Client: How does a nanobody grip a site where exposed hydrophobic side chains lie among acids and lysines? Covering the greasy patch also means accommodating the charges around it. The target is a DUF4258 domain-containing protein from Methanobacterium.

Target sequence: MSEDGDIYEILSFLKDIPENKIVFTGHVKEKIKDREIPYDLIVNSILNETPLAISKQDFSKFKVKYPFKYDKSRYDLVIIILVEPVTKTLKVITTYKENVKKRVREDGS

Starting nanobody: QVQLQESGGGLVQAGGSLRLSCAVSGITRPFFFRYWYRQAPGKQRELVAIISLSGSTNYADSAKGRFTISRDNTKNTVYLQMDNLKPEDTAVYYCNAFSGGREYWGQGTQVTVSS

In silico complex, binder last:
């Protein structure tokens, strides 16, 4: 019950968050280059796309899947986020491409 | 129209207790994070406590051990139990929520702790 509420609230938060509240660490920026994912694709996905899936990883950490726009037939774009309560920001912890053949249906909605 | 309304403030002697409430109207689902802040005259507003939707809490150092934040999601209401009150706790107390890129604030409730 509370897990379903958390997922619903994070979906609402993602749709309305302003761009200046989305932050990346320097470590994540380096990992983005290694995975060939532009960080502007990450920001555009968060701001303008409907997630394919959301799952809670920890207290305020969520795994969010979007279409990988450059190759939707092979990949999803996965973004791991932390919702920071004090600064009221969304911190991108990491991101990666995930092969669509590995999709696992989330059970918990 | 989202509205936050604090209640439960007042005058209390040092060592006493108060319980503040903040009810929310105009929402269809509970806010993820709920907050209490306070502001004494001539001072900057400061965070007192945070509670998550699932009930996890975070407190400012000045509040630890004396104040307890809690919430009732069925009533969309957050509480601040304040014990062992001191004159330095005198302030206007505000509830706050953050959702959809917007902050929402109540009007505040005065807490006055006399020595």
């Amino acid at each position: 019950m509370s897990e379903d509420g958390d997922i619903y609230e994070i979906l609402s938060f993602l749709k309305d968050i302003p761009e200046n509240k989305i932050v990346f660490t320097g470590h994540v920026k380096e990992k983005i280059k290694d995975r060939e994912i532009p960080y502007d694709l990450i920001v555009n996905s968060i701001l303008n796309e409907t997630p394919l899936a959301i799952s809670k990883q920890d207290f305020s950490k969520f795994k969010v899947k979007y279409p990988f726009k450059y190759d939707k037939s092979r990949y999803d774009l996965v973004i791991i986020i932390l919702v920071e309560p004090v600064t009221k920001t969304l911190k991108v912890i990491t991101t990666y491409k995930e092969n669509v053949k590995k999709r696992v249906r989330e059970d918990g909605s | 129209q989202v509205q936050l309304q604090e209640s439960g403030g007042g005058l209390v002697q040092a060592g006493g207790s108060l319980r503040l409430s903040c009810a929310v109207s105009g929402i269809t689902r509970p806010f993820f994070f709920r907050y209490w802040y306070r502001q004494a005259p001539g001072k900057q507003r400061e965070l007192v406590a945070i509670i998550s939707l699932s009930g996890s809490t975070n407190y400012a150092d000045s509040a630890k051990g004396r104040f307890t934040i809690s919430r009732d999601n069925t009533k969309n209401t957050v509480y601040l139990q304040m014990d062992n009150l001191k004159p330095e706790d005198t302030a206007v107390y505000y509830c706050n929520a953050f959702s959809g890129g917007r902050e929402y604030w109540g009007q505040g409730t005065q807490v006055t702790v006399s020595s």

Consultant: Structures and binding changes alike come from a computational model, not from measurement. Numbering is sequential along each chain, without an antibody scheme. At the start, binder F33, Y35 and I50 gather around target P85, while binder N96 and E103 engage target K88.

Client: The first candidate has P30N, I50V and S52L. Binder P30 in CDR1 grazes target E9, and I50 and S52 in CDR2 rest on target P85 and F59. What happens?

Consultant: It is a poorer predicted binder, so the start remains the running best. No reliable pose emerges. Valine may reach target P85 less well, or leucine may crowd target F59, but the effects cannot be separated.

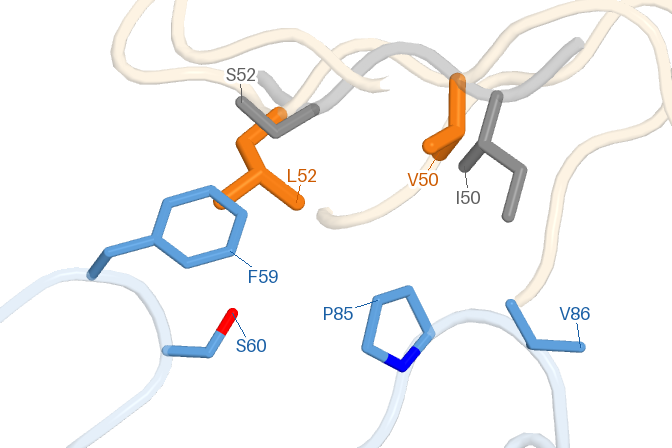
S52L and I50V near target F59, S60, P85 and V86, with old side chains gray, new ones orange and target residues blue. Dashes in these pictures mark polar contacts in a single prediction; the text goes by what most predictions agree on, which may be fewer bonds.

Client: What about F98W in CDR3, where phenylalanine lies against target F13 and K88?

Consultant: This is predicted to stabilize the complex greatly, and it becomes the running best. Tryptophan keeps those partners and reaches target V83, P85 and T89, so its larger ring probably fills the patch better. Binder framework residue Y37 also gains a hydrogen bond to target K88.

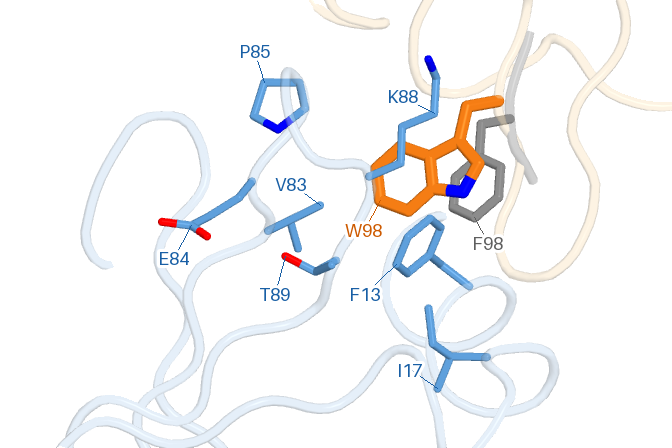
F98W among target F13, V83, P85, K88 and T89.

Client: And L53I, W98F and G100D? Binder L53 touches target M1 and E9, W98 covers that patch, and G100 skims target F13, D16, I17 and P18.

Consultant: The candidate is far less likely to bind, by the model, and has no dependable pose. Undoing the tryptophan probably accounts for much of that, though an aspartate near target D16 could add repulsion.

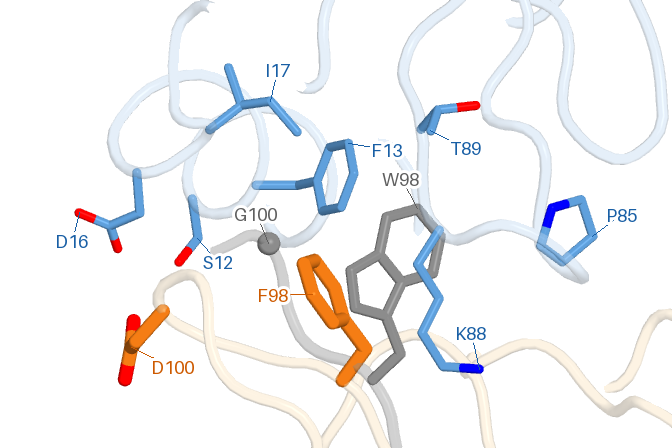
W98F and G100D beside target F13, D16, P85 and K88.

Client: Take R29V, F33G and Y35S in CDR1. Binder R29 lightly touches target Y8 and E9, and F33 covers target V83 and P85. Binder Y35 lies against target P85 and K88, hydrogen-bonding to the proline's backbone.

Consultant: Together they are computed to be highly unfavorable. The new contacts are uncertain, but removing both rings presumably strips away much of the surface that cups target P85.

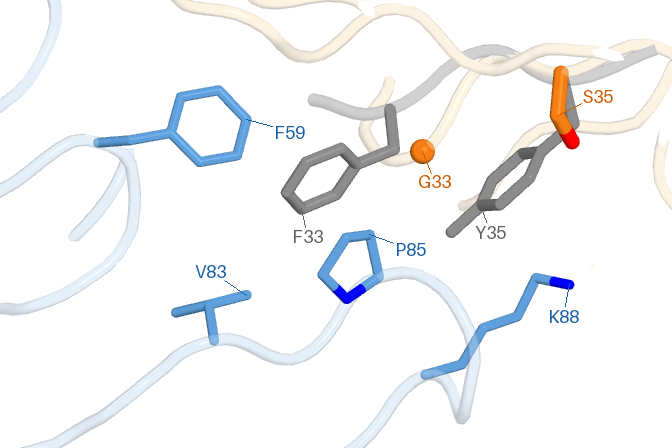
F33G and Y35S, overlaid on the earlier pose, with target F59, V83, P85 and K88.

Client: What does F33V do alone, replacing the ring over target V83 and P85?

Consultant: It is expected to be a much weaker binder, with no convincing placement. Valine is still hydrophobic, which suggests that this position also needs the reach or flat face of phenylalanine.

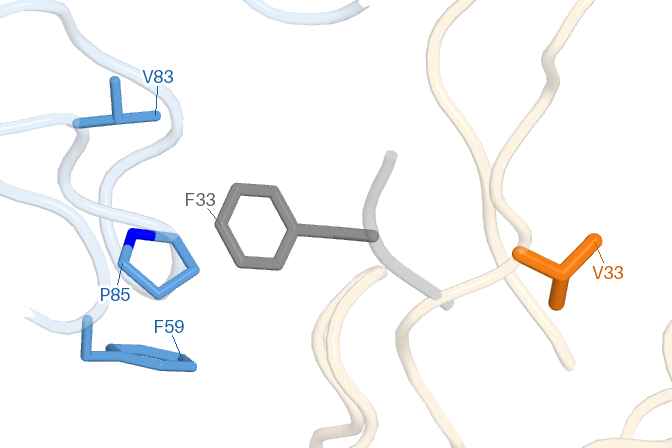
F33V on the earlier pose, near target F59, V83 and P85.

Client: How about R29P, F33K and Y35A? Again, the arginine borders target Y8 and E9, and the rings flank target P85.

Consultant: These are predicted to destabilize the complex severely, leaving its geometry unresolved. Plausibly, lysine brings charge onto a nonpolar surface, alanine forfeits the tyrosine's packing and hydrogen bond, and proline constrains the loop.

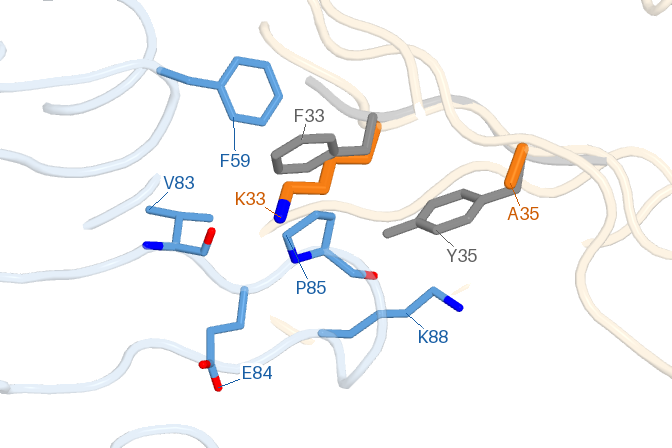
F33K and Y35A on the earlier pose, with target F59, V83, E84, P85 and K88.

Client: Suppose W98E replaces the ring spanning target F13, V83, P85, K88 and T89?

Consultant: That gives a far poorer predicted binder, without a trustworthy pose. Glutamate could in principle pair with target K88, but that apparently cannot replace broad hydrophobic coverage.

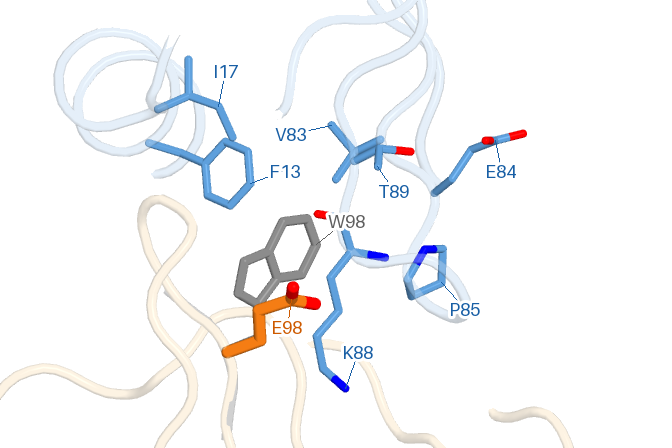
W98E on the earlier pose, among target F13, V83, P85, K88 and T89.

Client: Consider Y35I, L53Q and N96F. Binder Y35 bonds to the backbone of target P85, L53 meets target M1 and E9, and N96 hydrogen-bonds to target K88.

Consultant: By the model, this candidate is much less likely to bind. Its arrangement is unclear, but neither the isoleucine nor the phenylalanine side chain can supply the old hydrogen bonds, which may be part of the cost.

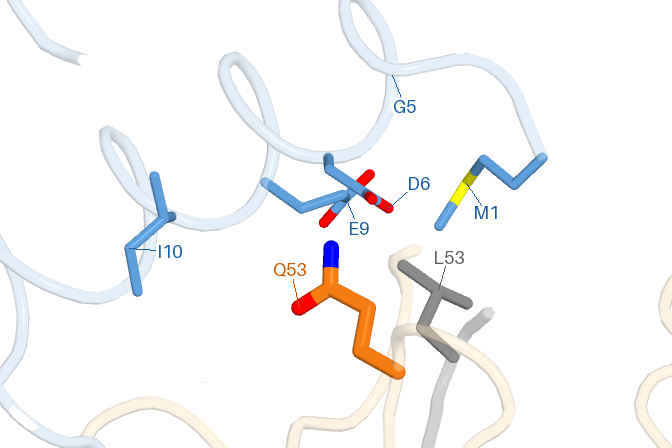
L53Q on the earlier pose, beside target M1, D6 and E9.

Client: And F33Q, at the contact with target V83 and P85?

Consultant: The substitution is computed to be strongly unfavorable, and no pose is secure. Glutamine is longer than valine but polar and flexible, so the two results suggest a need for nonpolar bulk.

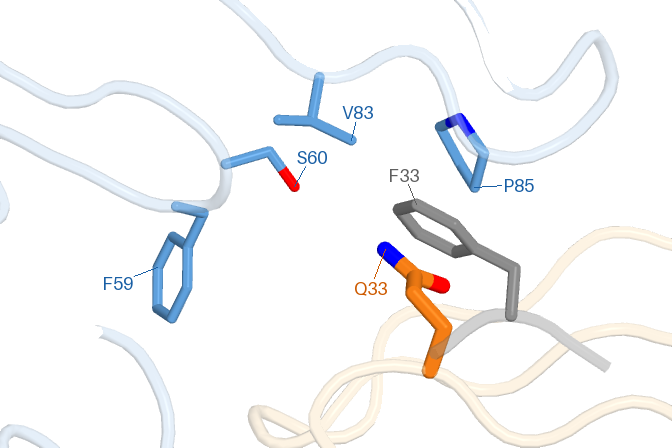
F33Q near target F59, S60, V83 and P85.

Client: What about N96D, where the amide hydrogen-bonds to target K88?

Consultant: Predicted binding is about the same, so the running best still carries only F98W. Aspartate forms a salt bridge with that lysine, but the cost of removing water from a charged group may offset the attraction.

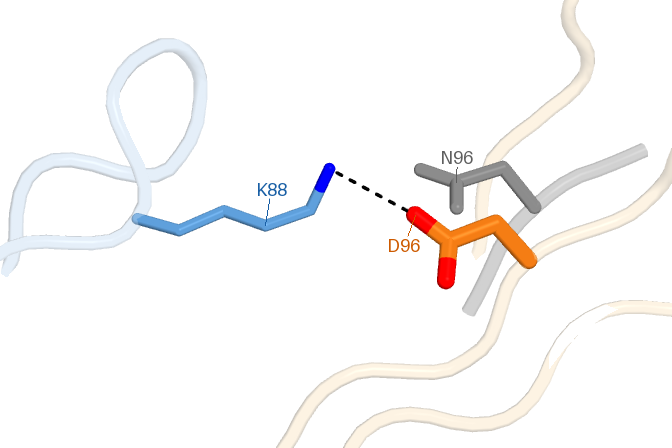
N96D beside target K88.

Client: Next are S54Y and S99G. Binder S54 in CDR2 only brushes target M1, D6 and K56, as S99 in CDR3 does target F13 and D16.

Consultant: The pair makes a better predicted binder, and both are carried forward. Tyrosine lies against target M1 and D6 and hydrogen-bonds to the latter's backbone, while glycine stays in marginal contact. Binder F33 also reaches target F13. The tyrosine's added reach is a plausible cause, but neither substitution is isolated.

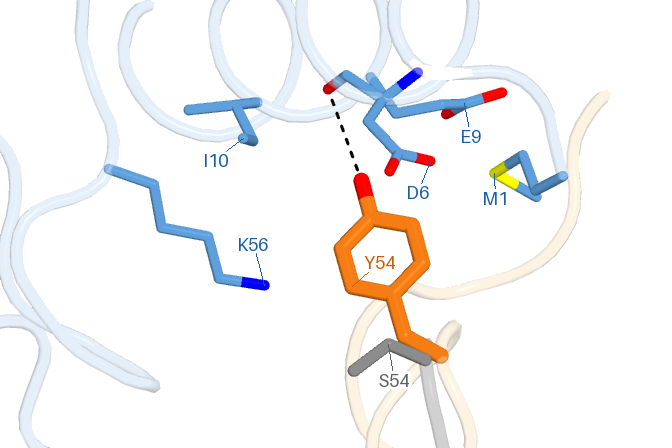
S54Y among target M1, D6, E9, I10 and K56.

Client: How do S52T and E103D fare? The serine touches target F59, and the CDR3 glutamate forms a salt bridge with target K88.

Consultant: They are computed to be roughly neutral and are not kept. Both contacts survive. Binder I50 and N58 now meet target F59, while binder Y37 loses its bond to target K88, so gains and losses may cancel.

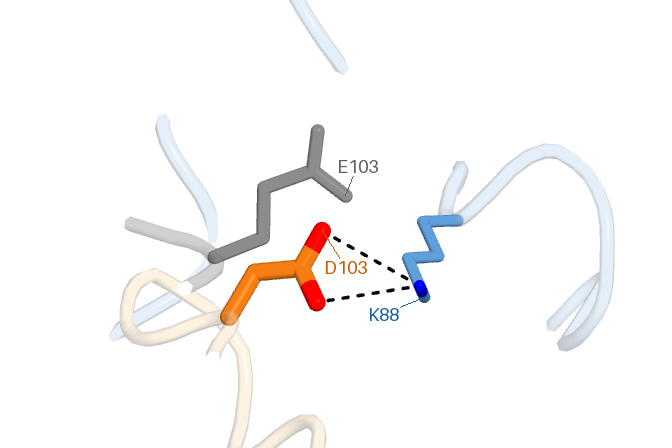
E103D next to target K88.

Client: What of N58R, where the binder's CDR2 asparagine has no consistent partner?

Consultant: The candidate is about as likely to bind, by the model, and the running best stands. Arginine settles against target F59, but the contacts of binder Y37 with target K88 and binder Y54 with target M1 disappear, perhaps offsetting it.

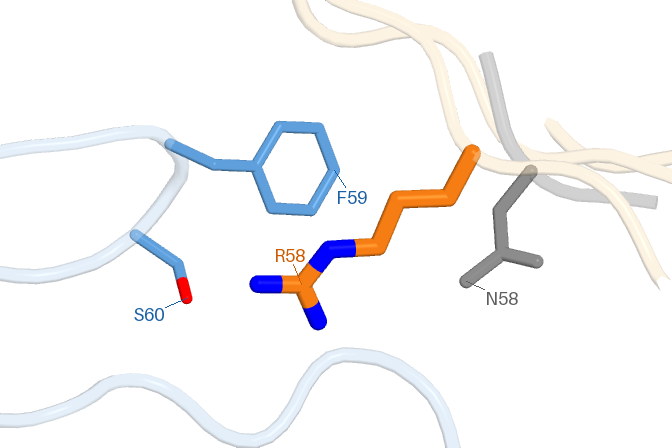
N58R near target F59 and S60.

Client: Now combine T28S, S56G and N58R. Binder T28 and N58 lack lasting contacts, and S56 rests on target F59.

Consultant: Expected binding hardly moves, so none is adopted. Serine 28 stays out of contact, and glycine largely lets go of target F59 as arginine takes hold, possibly an even trade. Binder R29 swaps a hydrogen bond with target Y8 for a salt bridge with target D16.

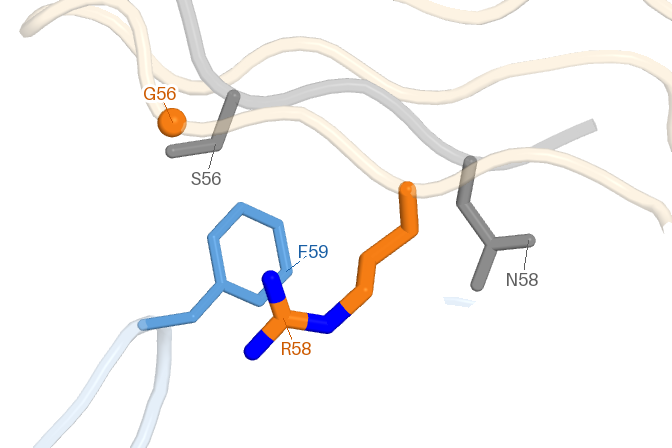
S56G and N58R around target F59.

Client: And F32L, L53A and N58R? Binder F32 in CDR1 contacts target I10 and F13, L53 contacts target M1 and E9, and N58 is unengaged.

Consultant: This set is predicted to stabilize the complex and becomes the running best. Leucine retains the ring's partners and adds target E9 and V83, alanine still meets target E9, and arginine lies on target F59. Binder P30 settles against target Y8 and E9, and binder R29 pairs with target D16. Smaller side chains may let the loops seat better on the target helix. N58R alone changes little, so the gain seems to require at least one of the other substitutions.

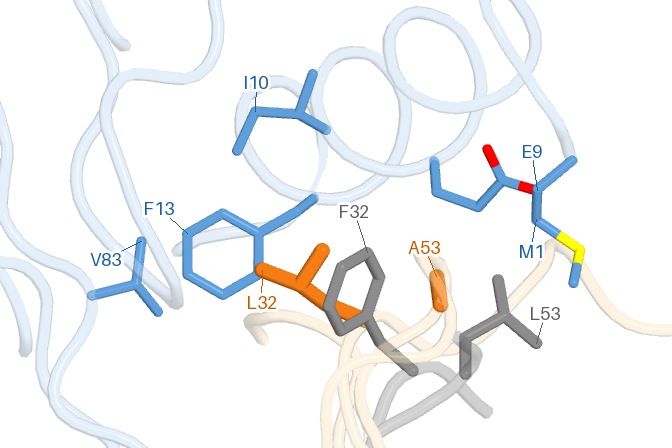
F32L and L53A with target M1, E9, I10, F13 and V83.

Client: What does S52T do by itself, now that the serine only grazes target F59?

Consultant: Predicted stability is essentially unchanged, and serine stays. Threonine makes fuller contact with that ring, but binder L32 loses target E9, I10 and V83. Tightening one side may loosen the other.

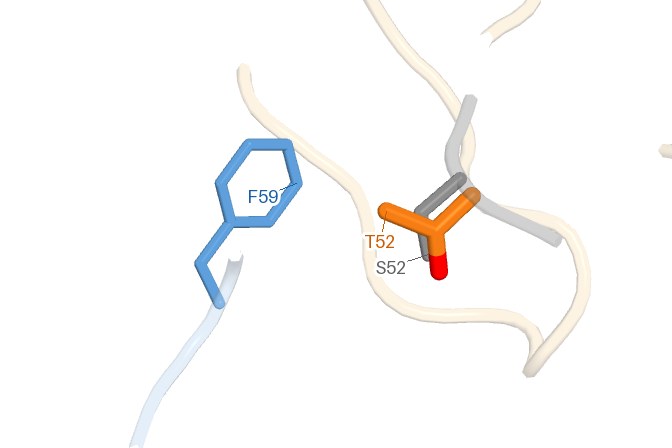
S52T beside target F59.

Client: How about S56G and G101S? Binder S56 touches target F59, and G101 in CDR3 hydrogen-bonds through its backbone to target D16.

Consultant: It is neither a better nor a poorer predicted binder, and the running best holds. The new serine bonds to target D16 and touches target P18, but the backbone-to-backbone bond goes and glycine 56 scarcely reaches target F59. These changes probably balance.

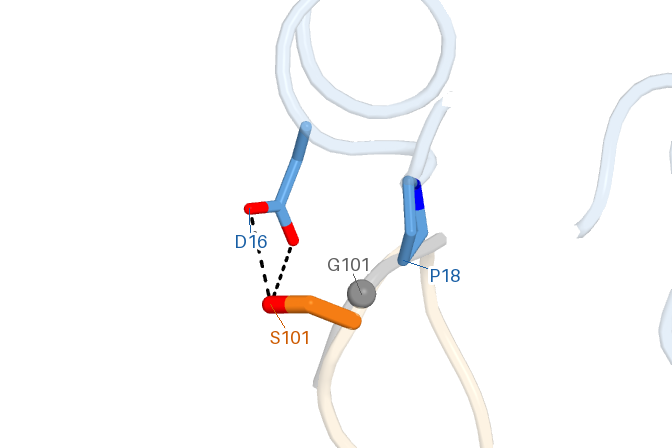
G101S near target D16 and P18.

Client: Take F33V, I50F and R102H. Binder F33 covers target F59, V83 and P85, I50 meets target P85, and R102 in CDR3 forms a salt bridge with target D16.

Consultant: A much weaker binder is expected, and it cannot be placed with confidence. F33V is already very unfavorable alone in an earlier design's prediction. Crowding at binder position 50 and loss of the salt bridge may add to that, but their shares are unknown.

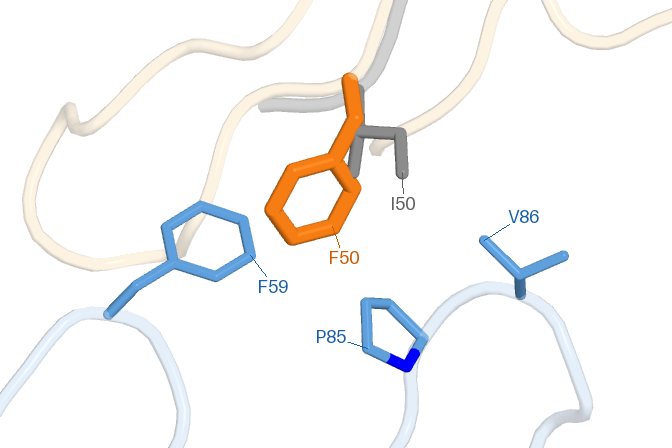
I50F on the earlier pose, beside target F59, P85 and V86.

Client: What about L32F, A53L and G99S? Binder L32 contacts target E9, I10, F13 and V83, A53 meets target E9, and G99 skims target S12, F13 and D16.

Consultant: Restoring these starting residues is computed to be unfavorable, so they are not kept. Phenylalanine gains target F62 but loses target E9 and V83, while contacts at the other two positions change little. Binder R29 loses its salt bridge, and binder P30 leaves target Y8 and E9. This fits the idea that bulk holds CDR1 off the helix.

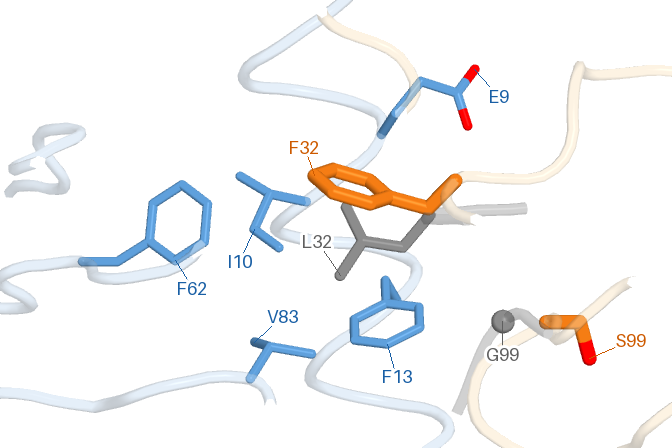
L32F and G99S with target E9, I10, F13, F62 and V83.

Client: Which design is best overall?

Consultant: The one carrying F32L, L53A, S54Y, N58R, F98W and S99G. It is a far better predicted binder than the start, although confidence in its modelled interface is only moderate.

Final sequence: QVQLQESGGGLVQAGGSLRLSCAVSGITRPFLFRYWYRQAPGKQRELVAIISAYGSTRYADSAKGRFTISRDNTKNTVYLQMDNLKPEDTAVYYCNAWGGGREYWGQGTQVTVSS

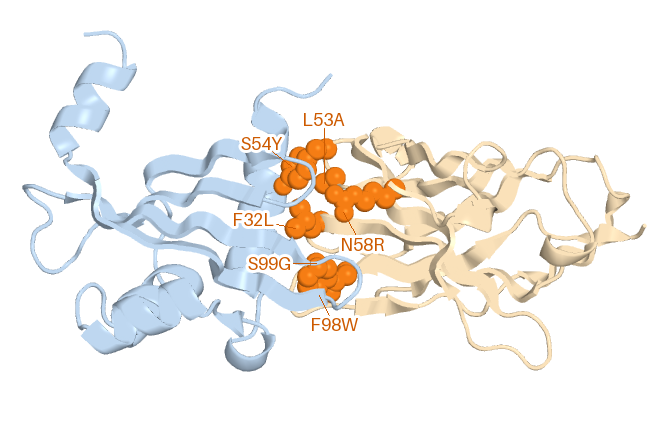
The whole final complex, with the target pale blue, the binder pale orange and side chains that differ from the start as orange spheres.

Client: So what does this target want from a binder?

Consultant: The predictions favor an aromatic core. Binder W98 spreads over target F13, V83, K88 and T89, and binder F33 covers target F59, V83 and P85. These two have the clearest support from single substitutions. Binder Y35 and I50 complete the packing around the target proline.

Along the target helix, the favored combination is modest nonpolar side chains at binder 32 and 53, with a tyrosine at 54 that hydrogen-bonds to the backbone of target D6 and I10. That evidence comes from grouped substitutions.

The charged rim is met by polar partners: binder Y37, N96 and E103 for target K88, and binder R29, R102 and the G101 backbone for target D16. An extra salt bridge or edge contact does not by itself ensure stronger predicted binding. Above all, the predictions argue against shrinking the rings at binder 33 and 98 or replacing them with polar or charged side chains.